# A minibinder against a Nitrospira SET domain

A tyrosine on a loop of the target stands out at this site, offering an aromatic ring to pack against beside a strand whose backbone is available for pairing. The target is a SET domain-containing protein from Nitrospira, possibly just one domain of it. The binder has 67 residues, with a short strand and two helices.

Target sequence: MEVKTSVIEGRGLYTKVPLRPRQKIGEYEGERISQREGRRRAKIQKWIAIVEVNNGKSIDGAEETTGFRFINHSCTPNTFMRIIGERAEFYALHPIKAGTELTLDYGDSHHNGELACTCGSRKCRKFL

Starting binder: ARIIYFTYDDKKQLQKYKKRLEKQAKRVKAKLKNTTDEETRKELMEELTWLREYIEVLDEMLEDKEA

A model of the two together, with the target as the first chain:
């Protein structure tokens, strides 16, 4: 995987190899914190890289090096995430060609519709 | 890029997301009935295909939480 300039926003995460449907791409890494602490940080940080997992925990990826903190939102994503215990795993939704930007639907991102979406999808929700 | 709070693991949130995708699939099917342009039909069929695949993923996630 590779982090580089995105056509969606800022930097993005790209695959160097083709991916098959349902292929595991990797895991979200970072500081293991409580869900309460994660929500507290999300209220004050300008750039948020926090994933909520099970058991009242969150993973803060602000310092991670795998690149998943750069995965951009799309309303028509090519990846999906599963929470398995206290781990967050990423999978290809459908076939992905090498060199493609990986995207995820952030779902209920807690931006309350205030973050403009720039994914370019024709069914884009326009706001997160 | 910003990532905050993936709530896919919450059963109620997954059910809401699935319903949203099901509604979108209905809209795409309806557009297909009224569209004759080949390029537009191809795009709608591709959208319907990924909607069905994602709904299947959501069903699997929901099934795991009911066990």
């Amino acid at each position: 995987m590779e982090v580089k300039t995105s056509v969606i926003e800022g930097r993005g995460l790209y695959t160097k190899v083709p991916l098959r449907p349902r292929q595991k791409i990797g895991e979200y890494e970072g500081e293991r914190i409580s869900q309460r602490e994660g929500r507290r940080r999300a209220k004050i940080q300008k750039w948020i890289a926090i994933v909520e997992v099970n058991n009242g925990k969150s993973i803060d990826g602000a310092e991670e090096t795998t690149g998943f903190r750069f995965i951009n939102h799309s309303c028509t994503p090519n990846t999906f995430m599963r929470i398995i215990g206290e781990r967050a795993e990423f999978y290809a939704l459908h076939p992905i060609k090498a060199g493609t930007e990986l995207t995820l639907d952030y779902g209920d991102s807690h931006h309350n519709g205030e973050l403009a979406c720039t994914c370019g999808s024709r069914k884009c929700r326009k706001f997160l | 890029a910003r990532i905050i709070y993936f709530t896919y693991d919450d059963k109620k949130q997954l059910q809401k997301y699935k319903k949203r995708l099901e509604k979108q699939a209905k809209r795409v099917k309806a557009k297909l009935k009224n569209t004759t342009d080949e390029e537009t039909r191809k795009e709608l069929m591709e959208e319907l295909t990924w909607l069905r695949e994602y709904i299947e993923v959501l069903d699997e996630m929901l099934e795991d939480k009911e066990a």

That tyrosine is the target's Tyr106. Every structure here is computed, and every verdict on binding is drawn from those models without any measurement. Each variant is made from, and compared with, the best design so far, called the reference. Substitutions are always in the binder.

## The strand and the second helix

Q: Binder Ile4 grazes target Ile48 and Ile50, while binder Glu56 forms a salt bridge with target Arg22. What do I4F and E56T do together?

A: They are predicted to be tolerated, and the reference stands. The new phenylalanine rests against target His111, and the threonine hardly reaches Arg22. Either the added packing offsets the lost salt bridge, or neither matters much.

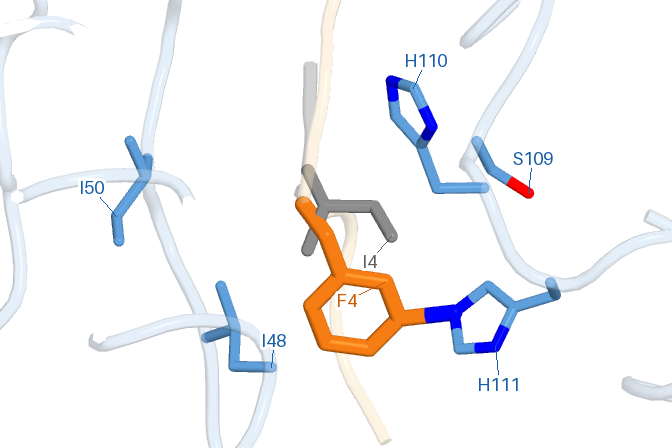
I4F near target Ile48, Ile50 and His111, with the old side chain gray, the new one orange and target residues blue. Here and below, any dashes link polar atoms that lie close in one sampled model; the text follows the consensus of the predictions, so the two can differ.

Q: Binder Trp50 lies against target Thr76. How does the much smaller side chain of W50N fare?

A: Predicted binding is about level, so the reference stays. The pose shifts, and the asparagine hydrogen-bonds to target His94 and the backbone of Pro77. A small polar group can apparently stand in for the large ring.

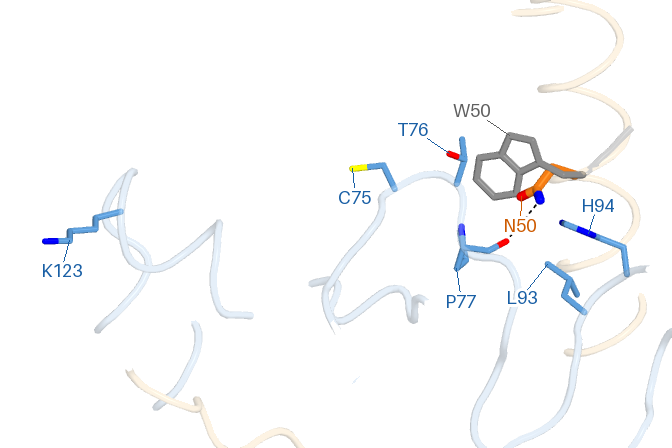
W50N with target Thr76, Pro77 and His94.

Q: Binder Ile3 pairs its backbone with target Ile48 and packs against Arg69, and binder Glu47 leans on target Lys123. What follows from I3N with E47L?

A: This variant is a better predicted binder and becomes the reference. Asn3 packs against Ile48 and hydrogen-bonds to its backbone, while Leu47 keeps the Lys123 contact. Binder Ile4 now pairs with the backbones of target Ile48 and Ile50. Fuller strand pairing is a plausible cause, though neither substitution is tested alone.

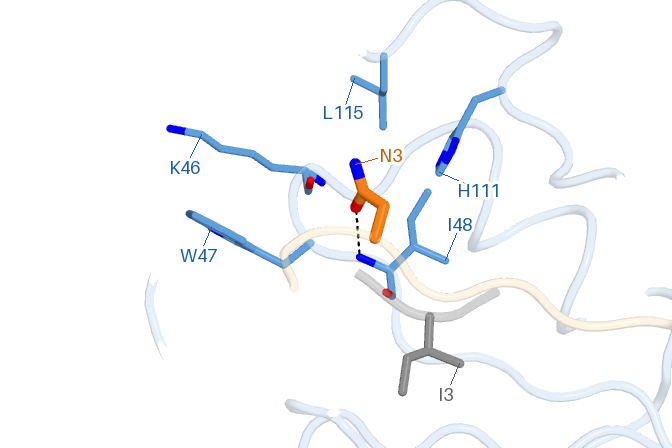
I3N beside target Trp47 and Ile48, with the old binder laid onto the new pose.

Q: Binder Glu43 makes a salt bridge with target Arg122, and binder Glu53 touches target Leu93. What happens when E43Q and E53S remove both charges?

A: The prediction scarcely moves, and neither is kept. Gln43 only brushes Arg122, while Ser53 still reaches Leu93. Neither charge seems essential.

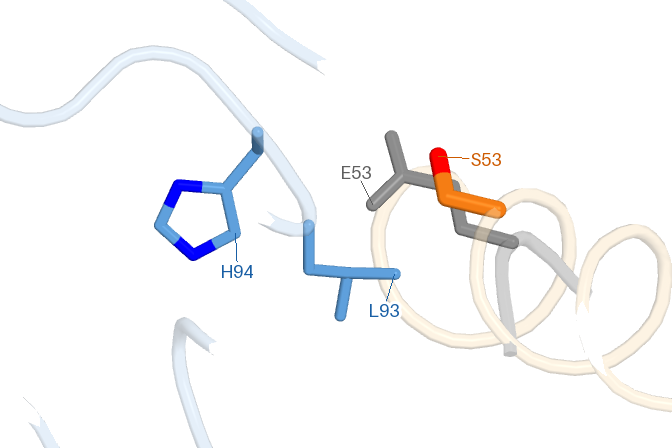
E53S next to target Leu93 and His94.

Q: Besides pairing with the target's strand, binder Ile4 packs against target Arg69 and Tyr106, and binder Phe6 against target Val51, Met81, Leu104 and Tyr106. How do I4M and F6Y compare?

A: The pair is predicted to be advantageous, and both enter the reference. Met4 settles against target Tyr28, Ala49 and Tyr106, whereas Tyr6 keeps the phenylalanine's partners. Flexible methionine may fit this hydrophobic spot more closely than branched isoleucine, but the credit cannot be divided.

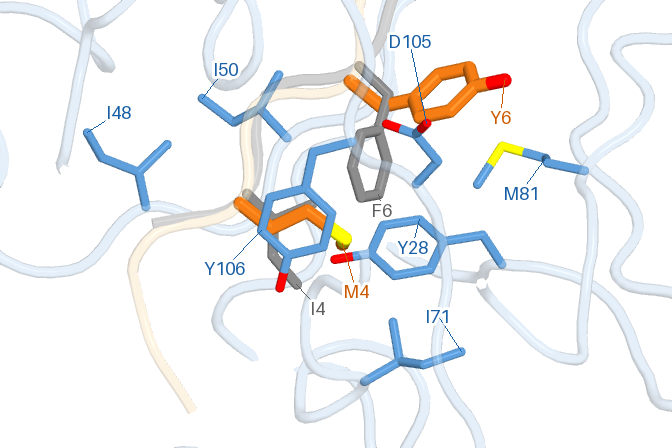
I4M and F6Y among target Tyr28, Ile48, Ile50, Met81 and Tyr106.

## The first helix and the N-terminal segment

Q: Binder Tyr17 hydrogen-bonds to target Asp105. What does Y17N, another potential donor, make of that position?

A: It gives a poorer predicted binder and is dropped. Asn17 has no lasting contact with the target, and a new salt bridge from binder Lys16 to target Asp108 does not make up the difference. Asparagine is probably too short to span the gap.

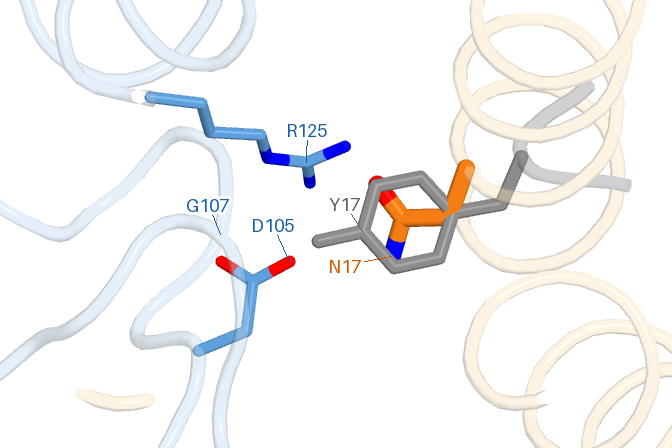
Y17N near target Asp105, Gly107 and Arg125.

Q: Binder Gln13 hydrogen-bonds to target Asp108, and binder Glu53 still touches target Leu93. What is the effect of Q13F with E53Q?

A: Both are predicted to be tolerated, leaving the reference unchanged. Phe13 lies against target Gly107 and Asp108, perhaps trading a hydrogen bond for comparable packing. Gln53 holds on to Leu93, another contact there made without a charge.

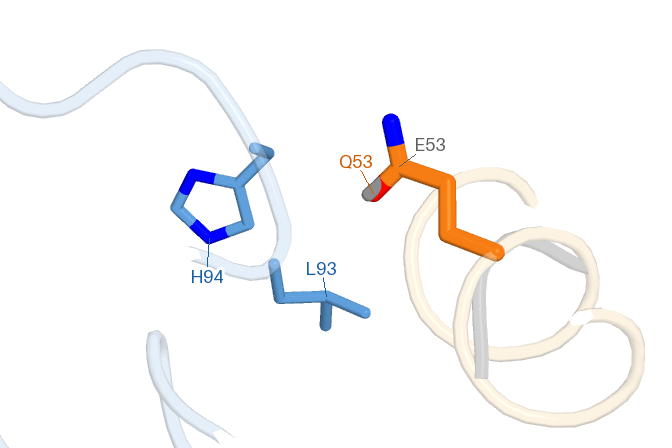
E53Q beside target Leu93 and His94.

Q: Binder Ala1 pairs its backbone with target Arg11 and touches Phe70, while binder Tyr6 sits among target Val51, Met81, Leu104 and Tyr106. Where do A1Q and Y6I lead?

A: They lead to a better predicted binder, the new reference. Gln1 hydrogen-bonds to the Arg11 backbone and packs against target Trp47. Ile6 gives up Leu104 but retains the other partners and the strand pairing. Isoleucine's preference for strands may help. Whichever substitution drives the gain, position 6 does not seem to need a ring.

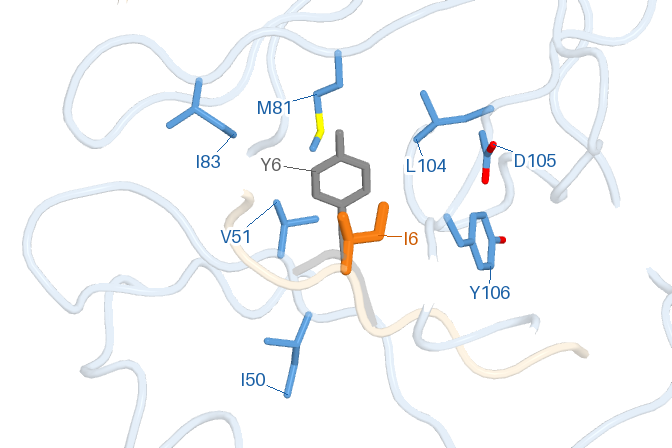
Y6I surrounded by target Val51, Met81, Leu104 and Tyr106.

## The loop after the strand, and along the helices

Q: Binder Thr7 packs against target Glu52, and binder Met61 skims target Phe80, Met81 and Arg82. How do the larger side chains of T7R and M61W fare?

A: Together they are predicted to be damaging, and are set aside. Arg7 touches Glu52 without forming a salt bridge, and Trp61 only skims Met81 and Arg82. The added bulk brings no new partners, but the contacts do not explain the decline.

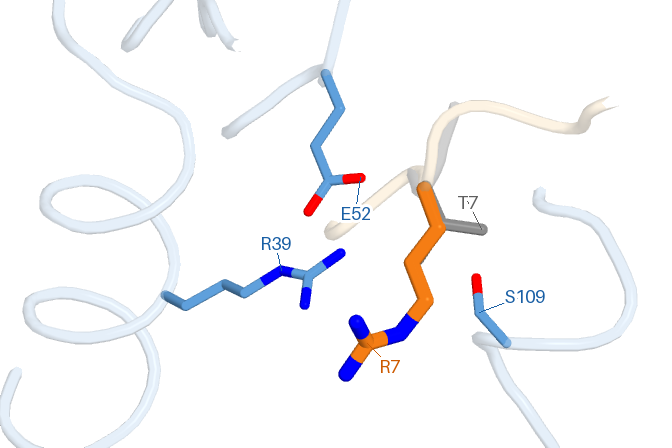
T7R with target Arg39, Glu52 and Ser109.

Q: With binder Thr7 again resting on target Glu52, what does T7E do by itself?

A: The substitution is predicted to be advantageous and is carried forward. Glu7 packs against Glu52 just as threonine does. Like charges would be expected to repel, so the gain belongs to this substitution but has no evident explanation in the contacts.

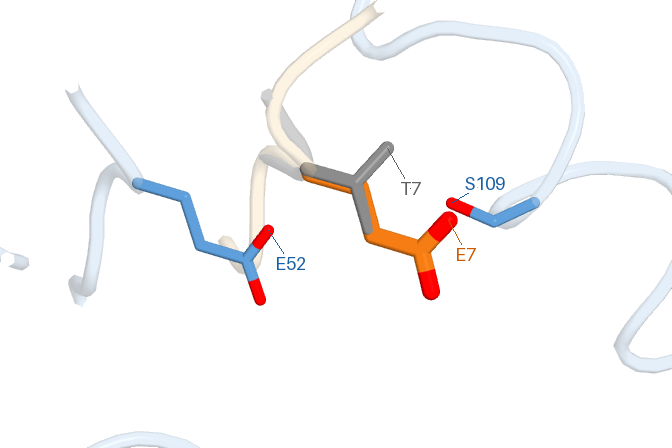
T7E near target Glu52 and Ser109.

Q: Binder Asp9 has no stable partner. Binder Trp50 packs against target Thr76, Pro77 and Leu93 and hydrogen-bonds to the Pro77 backbone, and binder Glu53 touches Leu93. What comes of combining D9Q, W50N and E53D?

A: The combination is a better predicted binder, and all three join the reference. Gln9 stays free, Asn50 keeps Thr76 and the backbone hydrogen bond, and Asp53 keeps Leu93. Elsewhere, binder Tyr54 gains target Pro77 and binder Met61 gains target Arg82, so smaller side chains may let the helix settle closer. Since W50N alone is neutral in the starting design, it cannot simply take the credit.

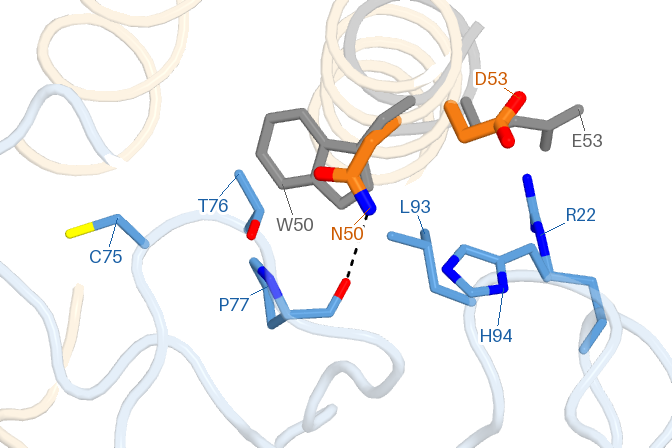
W50N and E53D near target Thr76, Pro77, Leu93 and His94.

Q: Binder Val28, on the first helix, makes no regular contact with the target. What does V28A change?

A: Predicted binding is essentially unchanged, and the valine stays. Ala28 has no partner either, as fits a position outside the interface.

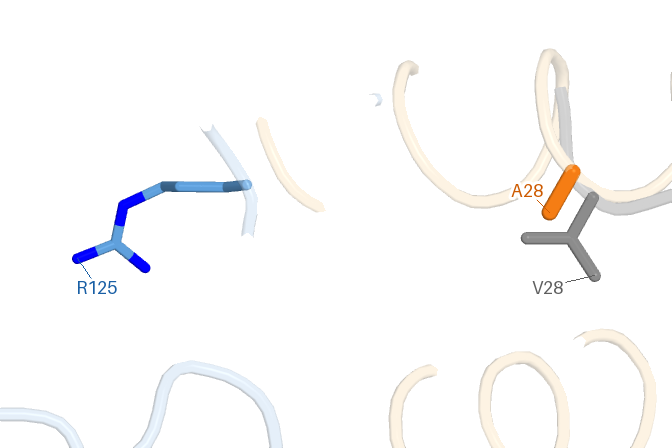
V28A, drawn with target Arg125.

Q: Binder Asp64 forms a salt bridge with target Arg82. What happens when D64E lengthens the acid?

A: It is predicted to be tolerated, without displacing the reference. Glu64 makes the same bridge, presumably because the long, flexible arginine can meet either acid.

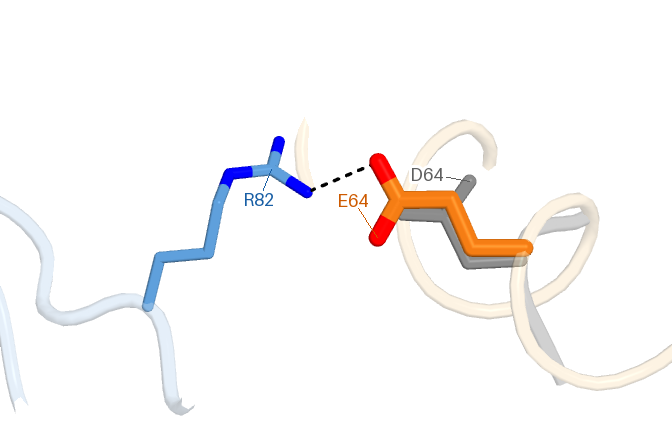
D64E facing target Arg82.

## Around the target's Phe80 and Asp105

Q: Binder Tyr54 packs against target Pro77, Phe80 and Leu93. How does this patch take the larger ring of Y54W?

A: The variant is a far poorer predicted binder and is discarded. Trp54 keeps Phe80 and Leu93 but loses Pro77. The size of the drop suggests a closely shaped site, where the double ring cannot sit as tyrosine does.

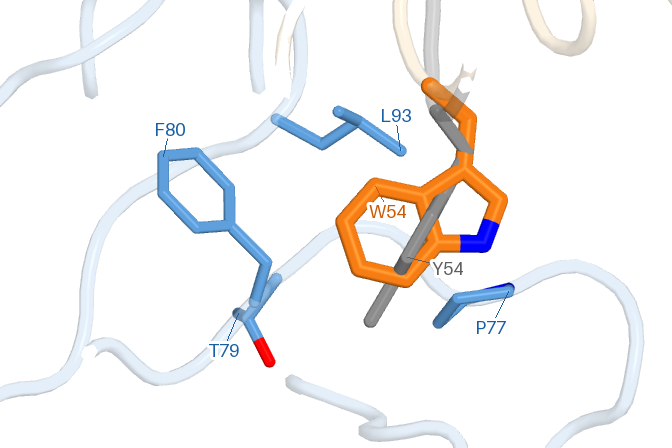
Y54W against target Pro77, Phe80 and Leu93.

Q: Binder Gln1 touches target Trp47 and hydrogen-bonds to Asn72 and the Arg11 backbone, while binder Val57 rests on target Phe80. What do Q1F and V57W bring?

A: They are predicted to be severely damaging, so the reference holds. Phe1 keeps Trp47 but loses the hydrogen bonds. Trp57 spreads over target Arg22, Phe80, Tyr91 and Leu93, yet binder Asn50 lets go of target Thr76 and Pro77. The bulky ring may lever the helix out of place, though the losses at position 1 could matter as much.

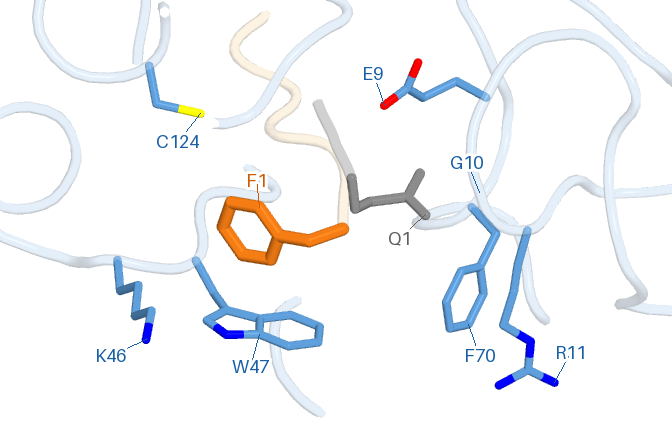
Q1F near target Glu9, Arg11, Trp47 and Phe70.

Q: Binder Tyr17 still hydrogen-bonds to target Asp105, and binder Glu46 has no steady partner. What is the result of Y17I with E46K?

A: A poorer predicted binder results, and neither is retained. Ile17 merely grazes target Asp105 and Gly107, and Lys46 finds no partner. Binder Tyr54 leaves target Phe80 and bonds to Asp105, while binder Asn50 loses target Thr76 and Pro77. As with Y17N, losing the long donor is a likely cause, although E46K may contribute.

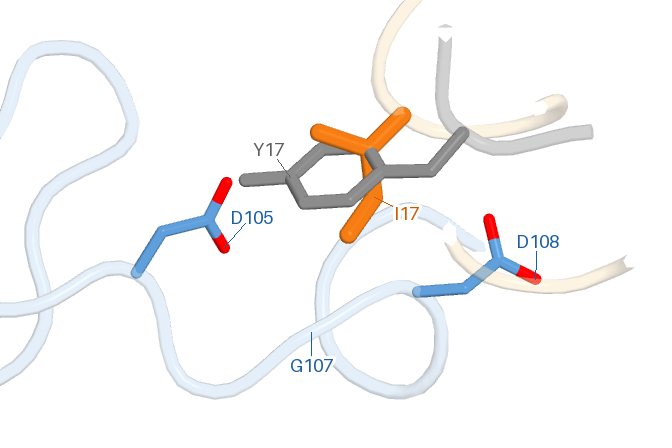
Y17I near target Asp105, Gly107 and Asp108.

## The loops flanking the strand

Q: Binder Tyr8 lies along target Glu52, Val53 and Asn54, hydrogen-bonding to Glu52 and Asn54. Binder Glu43 now only brushes target Arg122 and Lys123. How do Y8R and E43D compare?

A: They are predicted to be neutral and are not adopted. Arg8 loses Val53 but preserves both hydrogen bonds, and Asp43 touches target Phe127. The bond to Glu52 comes from the binder's backbone, which may help explain the tolerance.

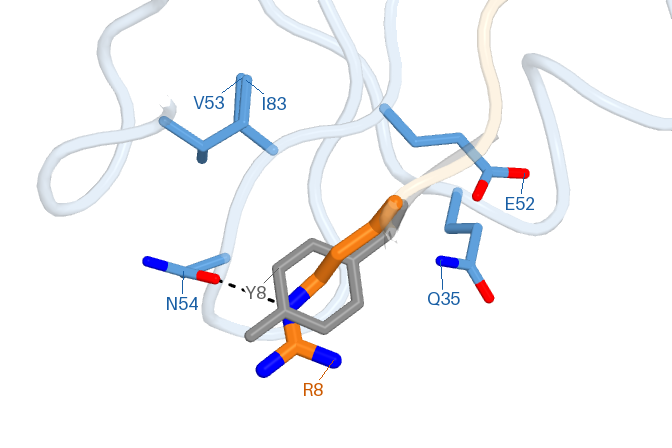
Y8R alongside target Glu52, Val53 and Asn54.

Q: Binder Arg2 forms a salt bridge with target Glu9, hydrogen-bonds to Thr118 and packs against Tyr106. Binder Asn3 touches target Ile48 and bonds to its backbone. What do R2H and N3H do?

A: The variant is about equal as a predicted binder, so the reference remains. His2 packs against target Trp47 and hydrogen-bonds to the backbones of Ile48 and Arg69, while His3 still touches Ile48. This loop appears to have more than one workable arrangement.

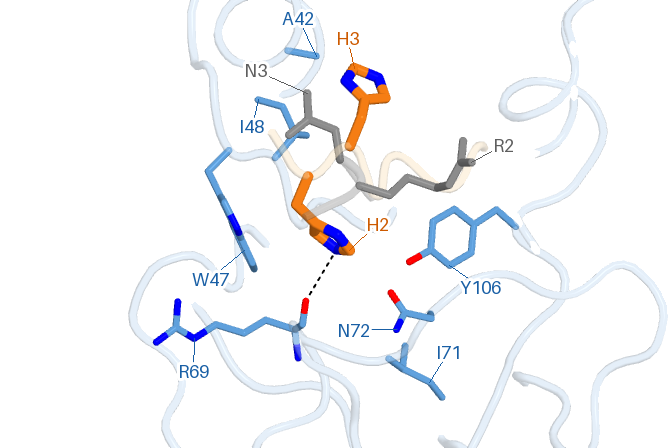
R2H and N3H among target Trp47, Ile48, Arg69 and Tyr106.

Q: Binder Glu7 now lightly touches target Glu52 and Ser109, and binder Glu56 bridges to target Arg22. What is the effect of E7R with E56L?

A: The pair is predicted to be tolerated, and the reference is unchanged. Arg7 packs against Glu52, while Leu56 hardly meets Arg22. Unless the effects cancel, that salt bridge is again dispensable, and position 7 follows no simple rule of charge.

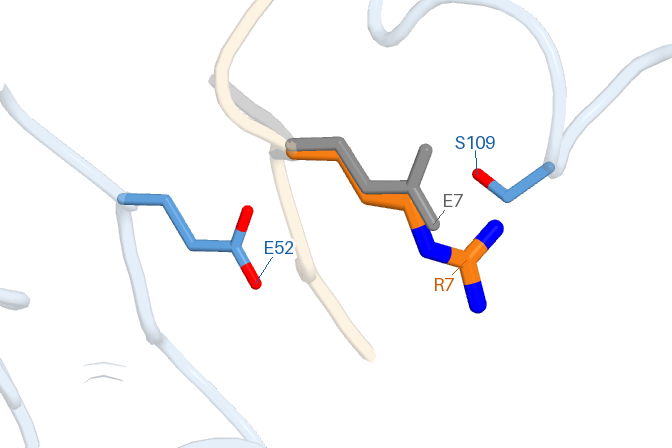
E7R near target Glu52 and Ser109.

## The interface as a whole

The best design overall is the variant that introduces D9Q, W50N and E53D, carrying also A1Q, I3N, I4M, F6I, T7E and E47L relative to the start. It is a far better predicted binder than the starting design, and its interface is modelled with confidence.

Final binder: QRNMYIEYQDKKQLQKYKKRLEKQAKRVKAKLKNTTDEETRKELMELLTNLRDYIEVLDEMLEDKEA

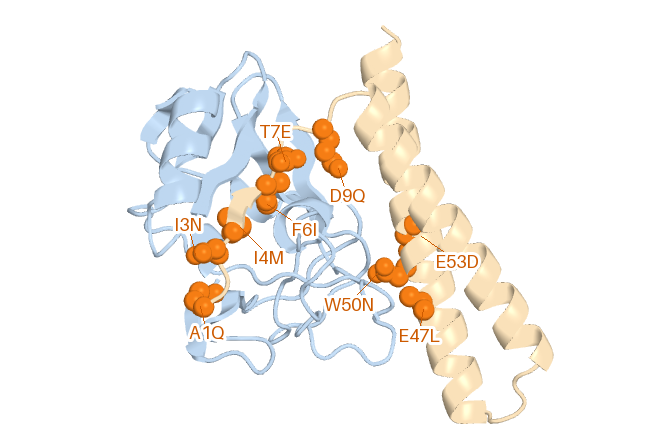
The final complex, with the target pale blue, the binder pale orange and side chains that differ from the start shown as orange spheres.

The predictions favor a binder strand paired with the backbones of target Ile48, Ile50 and Glu52. Binder Met4 and Ile6 supply hydrophobic packing around target Tyr106, and binder Tyr5 covers target Arg39 and Ala42. Polar Gln1 and Asn3 bond to the target's backbone just ahead of the strand. Glutamate is preferred to threonine at binder position 7, for reasons that remain unclear.

On the helices, the models favor a long hydrogen-bond donor, tyrosine, at binder position 17 to reach target Asp105. They also favor tyrosine at 54 on target Pro77, Phe80 and Leu93, with compact neighbors at 50, 53 and 57. Binder acids at 56, 60 and 64 meet target Arg22 and Arg82, though the one at 56 seems optional.

The predictions argue against shortening binder residue 17 and, strongly, against tryptophan at 54. Tryptophan at 57 or 61 and phenylalanine at 1 also deserve caution, although each appears only alongside another substitution. Around the target's Phe80, they favor a close fit over added bulk.